Biochemist: Our target is acetyl-CoA carboxylase from Bacillota, possibly just one domain: MNKDLEIIEGRIELLFKRVPGTQYRINVVNDRFDHTYNFFFQSQPQHQRIKSVPLHTYQEYDLSKLERLIEKLKTYTALNIEYTGFAGQKWPNSGKSIQNKVRNDEN

The starting design is an 80-residue minibinder: GLEYLLELVNPEAFLDIIEKAVEFVKVILGGKIDPEAVFHAIHDLVSAYLVKNHPEDHDPDDIRELAQVVLDEFMEYINQ

Predicted starting complex, target first:
Amino acid sequence: MNKDLEIIEGRIELLFKRVPGTQYRINVVNDRFDHTYNFFFQSQPQHQRIKSVPLHTYQEYDLSKLERLIEKLKTYTALNIEYTGFAGQKWPNSGKSIQNKVRNDEN
Amino acid sequence: GLEYLLELVNPEAFLDIIEKAVEFVKVILGGKIDPEAVFHAIHDLVSAYLVKNHPEDHDPDDIRELAQVVLDEFMEYINQ
């Protein structure tokens, strides 16, 4: 878990240029095909397509461990975190529904 | 099979994944072409596209084959 956070946080620092007018977010994808949680750094300059760069693949396919990883990540960054592929799922510890991003024109 | 996945990943999505892999190489890999690292980045981009746009069950081996096709195209792109 600590090594995963170090990789994610270090790569965010490389990518997060804080360009005015650009929207930044983290997207966590439930890769149910390979049983991993895949993290992406997303940036969208005004009037442009969203850019999405892989941050890290979290190999432990356990939602409770993912919940703890996310809680720690939020202490590092204020970036909004979106979730893809988690429809109908709830965080095991908090019991809150995971706000799953429905299919859209983002790649 | 791979042929089916190739129909699902339209040409625009294919090019978009390559562009994102280029950015990954530039920013995360510092411009170094490490084929294993690039393959994993492309694989995760392909998987994200499928989870988002074609969420039915897909054989993970077929997804890896598609990622290899995209990697081959990426390598041709950067060698020109």

How does it sit?

Structural biologist: All structures and binding effects here are computed, not measured. Binder helix 2 lays F24 against target V53 and P54, and V27 and I28 against the target's helix, while D16 and E19 pair with target R49. Helix 3 crosses the target's strands around F40. The following loop and helix 4 meet target R32, F33 and D34.

Biochemist: Are F24M, A41V and N53D together predicted to weaken binding?

Structural biologist: Yes, greatly, in the prediction, and no reliable pose emerges. In the parent, our best design so far, F24 and A41 both rest on target P54, while N53 only grazes the target. Losing the ring or crowding that proline might be responsible, but the substitutions aren't separated.

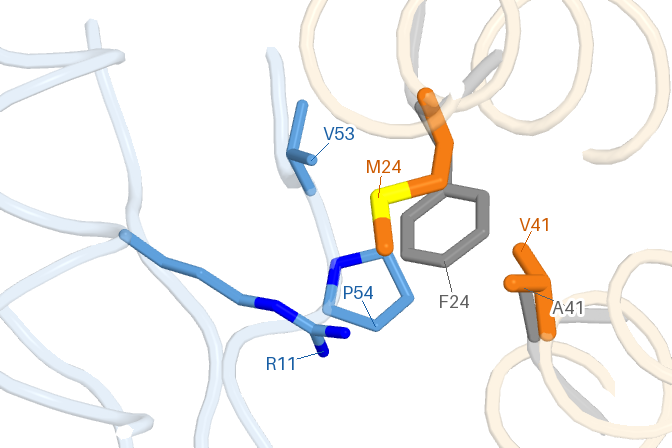
F24M and A41V near target R11, V53 and P54, with old side chains gray, new ones orange and target residues blue. These views use one predicted model apiece and draw its polar contacts as dashes; the discussion ignores those that don't recur across predictions.

Biochemist: True or false: D16E, H40D and H58F would boost computed affinity.

Structural biologist: False; predicted affinity falls sharply. The binder shifts, losing D16's salt bridge to target R49 and H58's packing on target F33. Position 40 has no stable contact either way. No single substitution can be blamed.

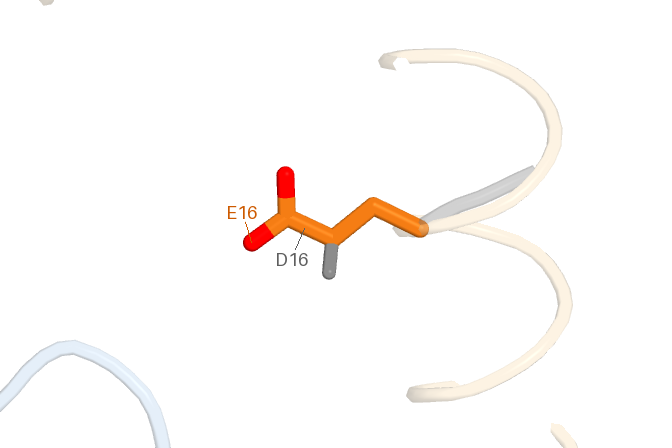
D16E, with the parent overlaid on the variant's pose.

Biochemist: Would V51Y be expected to raise or lower binding?

Structural biologist: Lower it, most likely by a lot. Binder V51 nestles among target V29, F33 and T84. Tyrosine is probably too bulky there, and the variant cannot be placed with confidence.

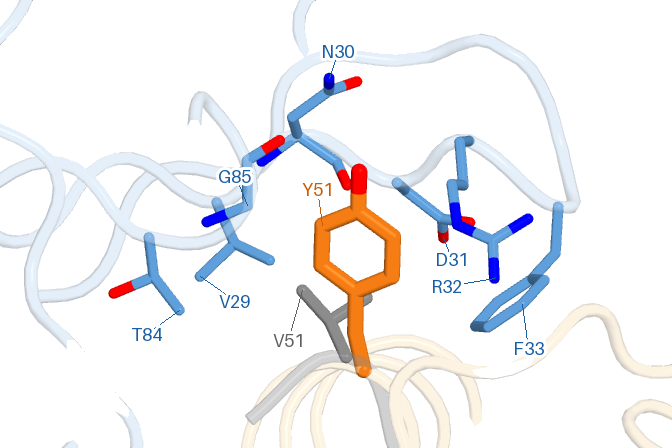
V51Y on the parent's pose, near target V29, F33 and T84.

Biochemist: Choose a label for E23D, A41T and D57N: beneficial, detrimental or neutral.

Structural biologist: Neutral, in the prediction, so the parent stays. The shorter D23 only brushes target V53, T41 keeps alanine's contact with target P54, and N57 gives up the salt bridge to target R32. That bridge appears dispensable, at least in this combination.

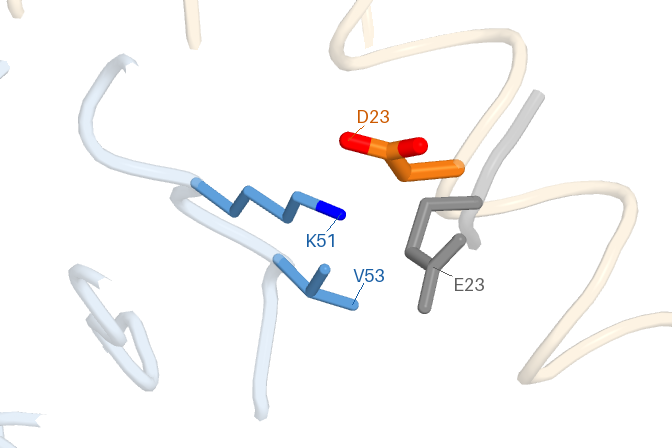
E23D beside target K51 and V53.

Biochemist: Following D16E, I63Y and R64K, how does modelled binding compare with the parent's?

Structural biologist: It is predicted to be far worse, with no dependable pose. The parent's D16 and R64 pair with target R49 and D34, and I63 leans on target F33. The charges are preserved, so altered reach or tyrosine's bulk may be the trouble.

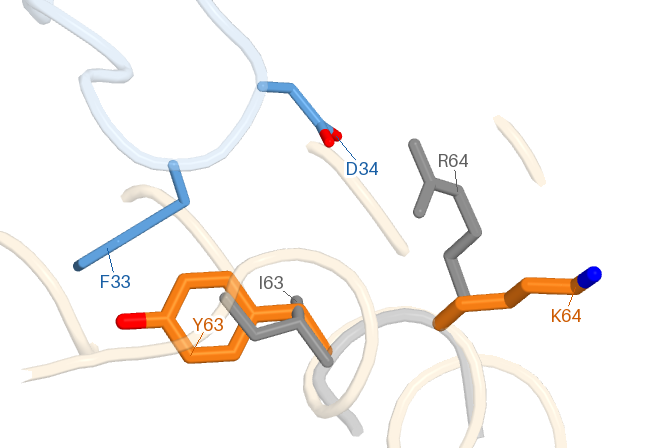
R64K and I63Y on the parent's pose, beside target F33 and D34.

Biochemist: I wonder whether E23A is predicted to make a weaker binder.

Structural biologist: Yes, much weaker, as modelled, and its placement becomes uncertain. Binder E23 lies against target V53. Since aspartate is tolerated with little contact, losing the negative charge may matter more than losing packing, though the contacts don't establish that.

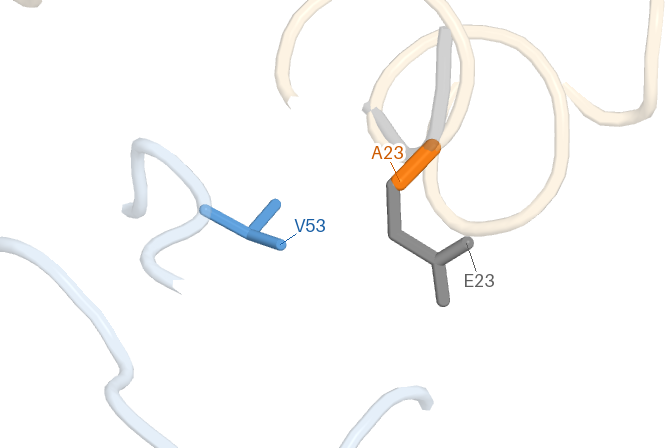
E23A on the parent's pose, beside target V53.

Biochemist: True or false: L45M would increase predicted affinity.

Structural biologist: False; computed affinity drops steeply. Binder L45 touches both target F40 and P54, whereas methionine keeps only P54. Both side chains are hydrophobic, so leucine's branched shape probably matters.

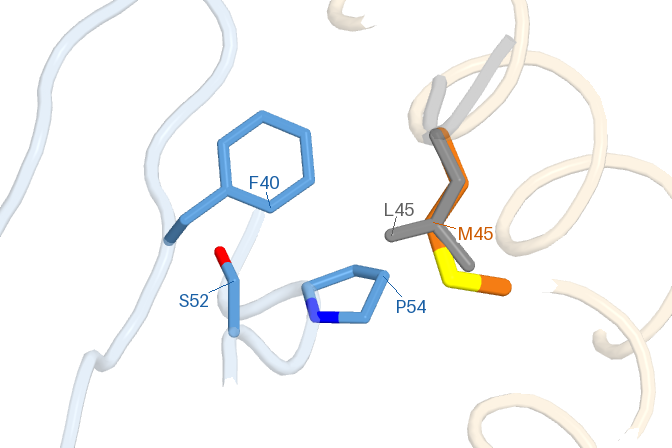
L45M among target F40, S52 and P54.

Biochemist: Are A41E, D44S and D57G expected to raise or lower binding?

Structural biologist: Lower it greatly, by prediction, leaving no trustworthy pose. The parent's D44 packs against target N38 and F40 and hydrogen-bonds to target T57. Serine may fall short, glutamate may crowd target P54, and glycine may loosen the binder's loop while forfeiting the bridge to target R32.

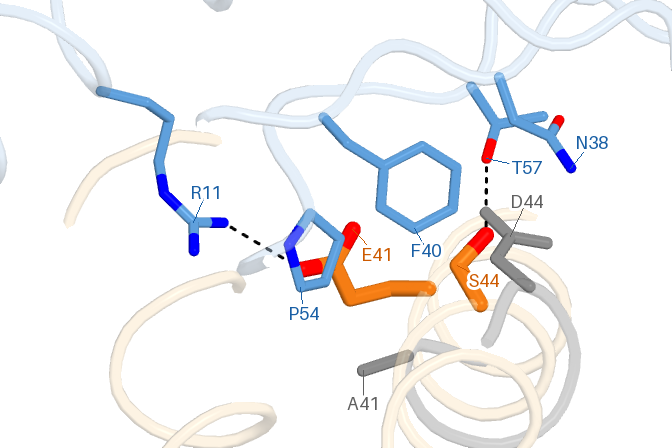
D44S and A41E near target N38, F40, P54 and T57.

Biochemist: Are K52Y, H58V and R64I together beneficial, detrimental or neutral?

Structural biologist: Strongly detrimental, in the prediction. These positions lose their respective contacts with target T84, F33 and D34. The binder moves, and its E56 and D57 release target R32, suggesting that contacts along this target loop depend on one another.

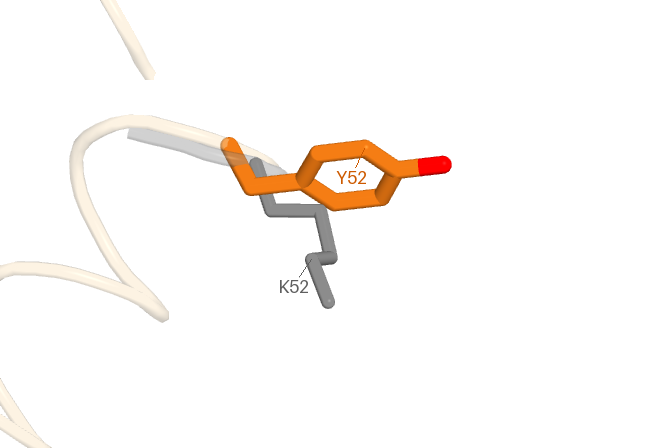
K52Y, with the parent overlaid on the variant's pose.

Biochemist: How does V27K compare with the parent?

Structural biologist: Its expected binding is far worse, with no convincing pose. Binder V27 sits against target L14 and L15, a greasy patch that probably cannot compensate for burying lysine's charge.

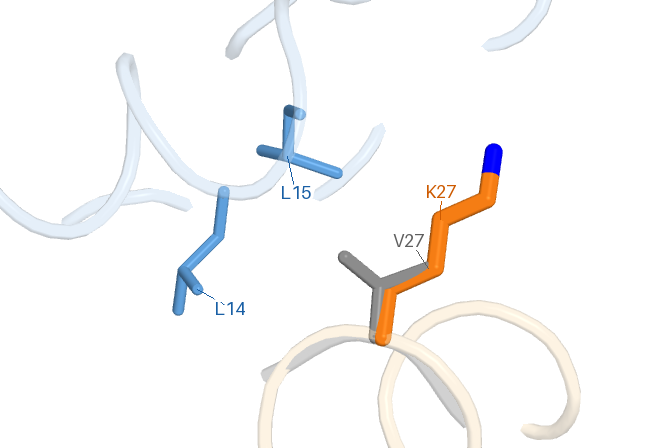
V27K on the parent's pose, beside target L14 and L15.

Biochemist: Is D16T predicted to weaken binding?

Structural biologist: Yes, severely, as computed. The salt bridge to target R49 disappears, threonine finds no lasting partner, and the binder shifts. This lone substitution suggests D16 is an anchor. Both variants carrying glutamate here also fare badly, so length may count alongside charge.

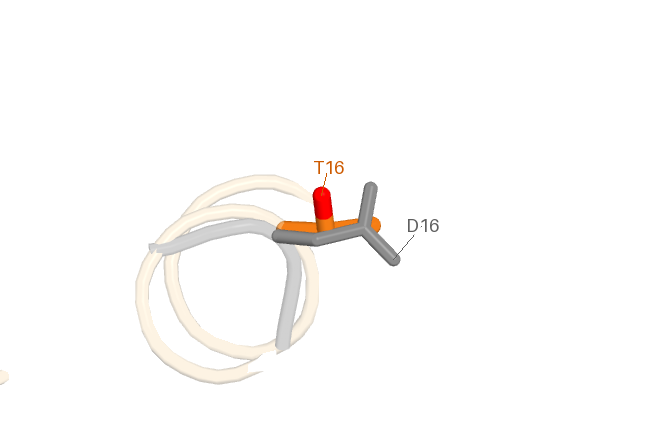
D16T, with the parent overlaid on the variant's pose.

Biochemist: True or false: S47V, H58F and P60K would boost computed affinity.

Structural biologist: True, predicted affinity rises, and this variant becomes the parent. Position 47 trades a hydrogen bond to target D31 for packing against D31 and F33. Binder F58 touches F33 as histidine did, and position 60 stays peripheral. Better nonpolar cover of F33 may outweigh the contacts lost between binder A48 and target V29, and binder L50 and target F33.

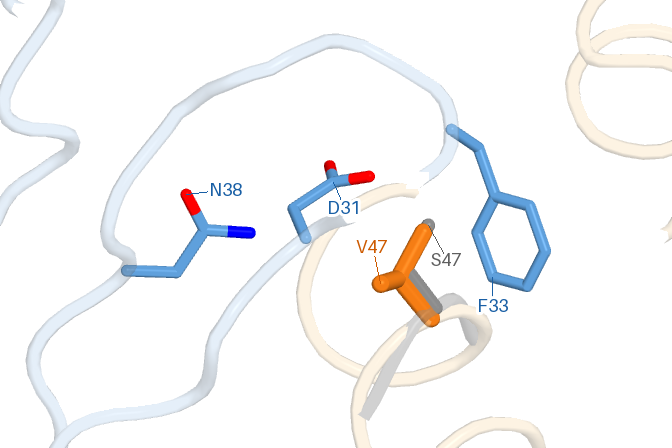
S47V beside target D31, F33 and N38.

Biochemist: Would reverting with V47S be expected to raise or lower binding?

Structural biologist: Lower it, most likely. The hydrogen bond to target D31 returns, as do those contacts of binder A48 and L50, but valine's packing goes. This isolates position 47: valine is favored here and stays. The separate contributions of H58F and P60K remain unknown.

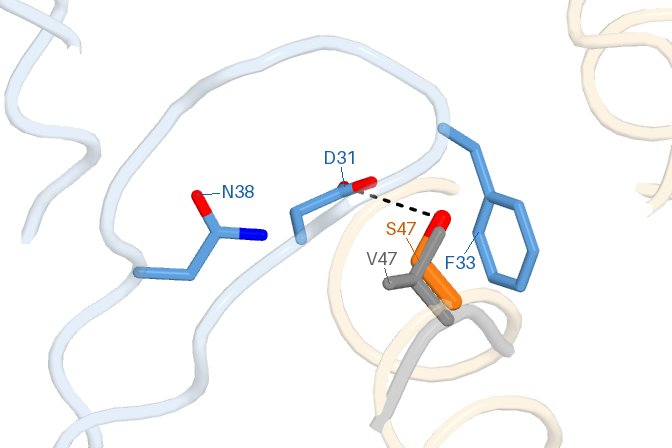
V47S beside target D31, F33 and N38.

Biochemist: Which label fits A41S, D44Q and I63V: beneficial, detrimental or neutral?

Structural biologist: Detrimental, as modelled. Binder Q44 removes a like charge near target D31 and rests on target F40 and P54, but loses hydrogen bonds to target N38 and T57. Position 41 still skims P54, and position 63 still meets target F33. Those bonds may be worth the repulsion, although D44Q isn't isolated.

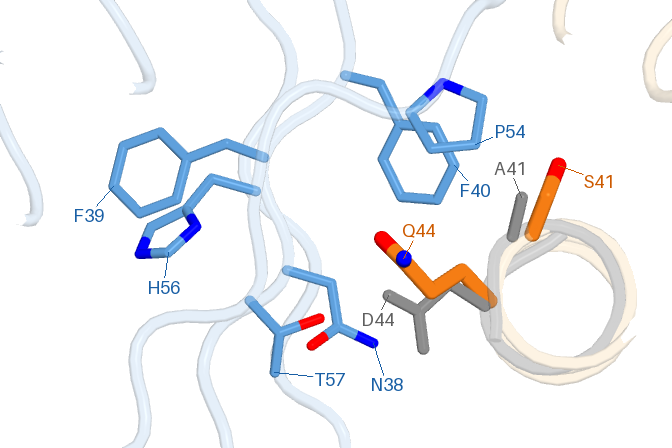
D44Q and A41S near target N38, F40, P54 and T57.

Biochemist: After A48I, I63V and R64P, how does the binder compare?

Structural biologist: It is predicted to bind far worse, with its pose unresolved. Binder A48 lies against target F40, where isoleucine may not fit. Proline cannot keep the salt bridge to target D34 and could distort helix 4, while I63V trims a side chain facing target F33.

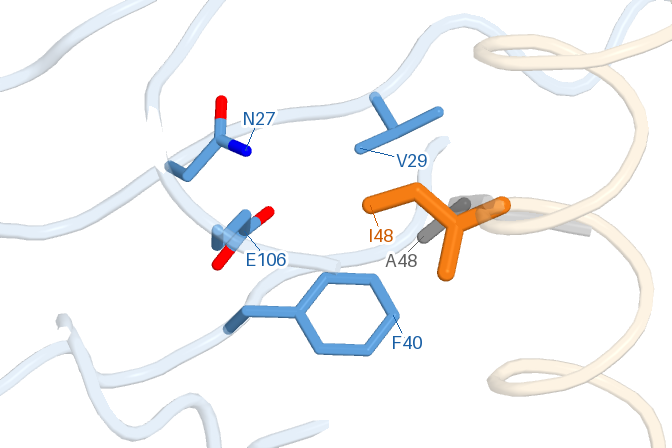
A48I near target N27, V29 and F40.

Biochemist: Is K20D expected to make this a weaker binder?

Structural biologist: Not weaker but stronger, by prediction, so it is kept. Lysine simply rests on target S52. Aspartate forms a salt bridge with target R49, packs against target K51 and S52, and hydrogen-bonds to the S52 backbone. An acid plausibly suits this basic stretch better than another positive charge.

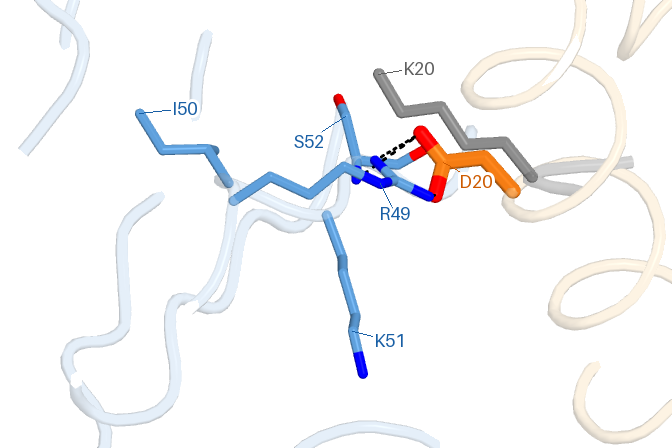
K20D beside target R49, I50, K51 and S52.

Biochemist: Which design ranks best overall?

Structural biologist: The one carrying K20D, S47V, H58F and P60K, predicted to bind far better than the start: GLEYLLELVNPEAFLDIIEDAVEFVKVILGGKIDPEAVFHAIHDLVVAYLVKNHPEDFDKDDIRELAQVVLDEFMEYINQ

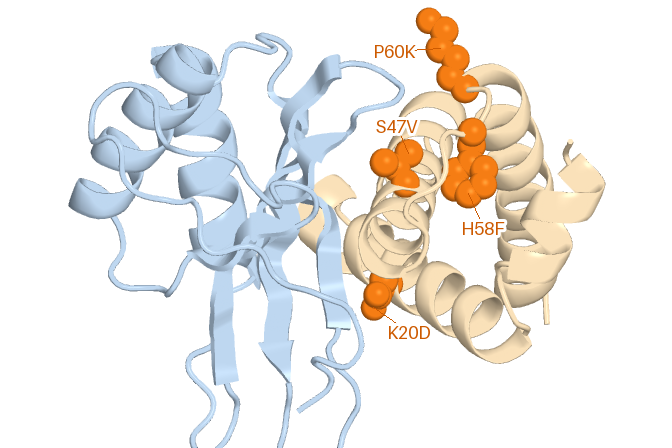
The final complex, with the target pale blue, the binder pale orange and side chains that differ from the start as orange spheres.

Biochemist: So what does this target want from a binder?

Structural biologist: The predictions favor acids around target R49, especially aspartates at binder positions 16 and 20, alongside E19. They favor a closely fitted nonpolar middle: binder V27 on the target's leucines, F24 and L45 around target P54, and compact A48 and V51 on the strands. Target F33 suits valine at binder position 47, with F58 and I63 nearby. Keeping an acid at 23 looks prudent, as does keeping binder D44 and R64, though those two change only in combinations. The predictions argue against a positive charge at 20 or 27, a bulky ring at 51, methionine at 45, and losing the acid at 16.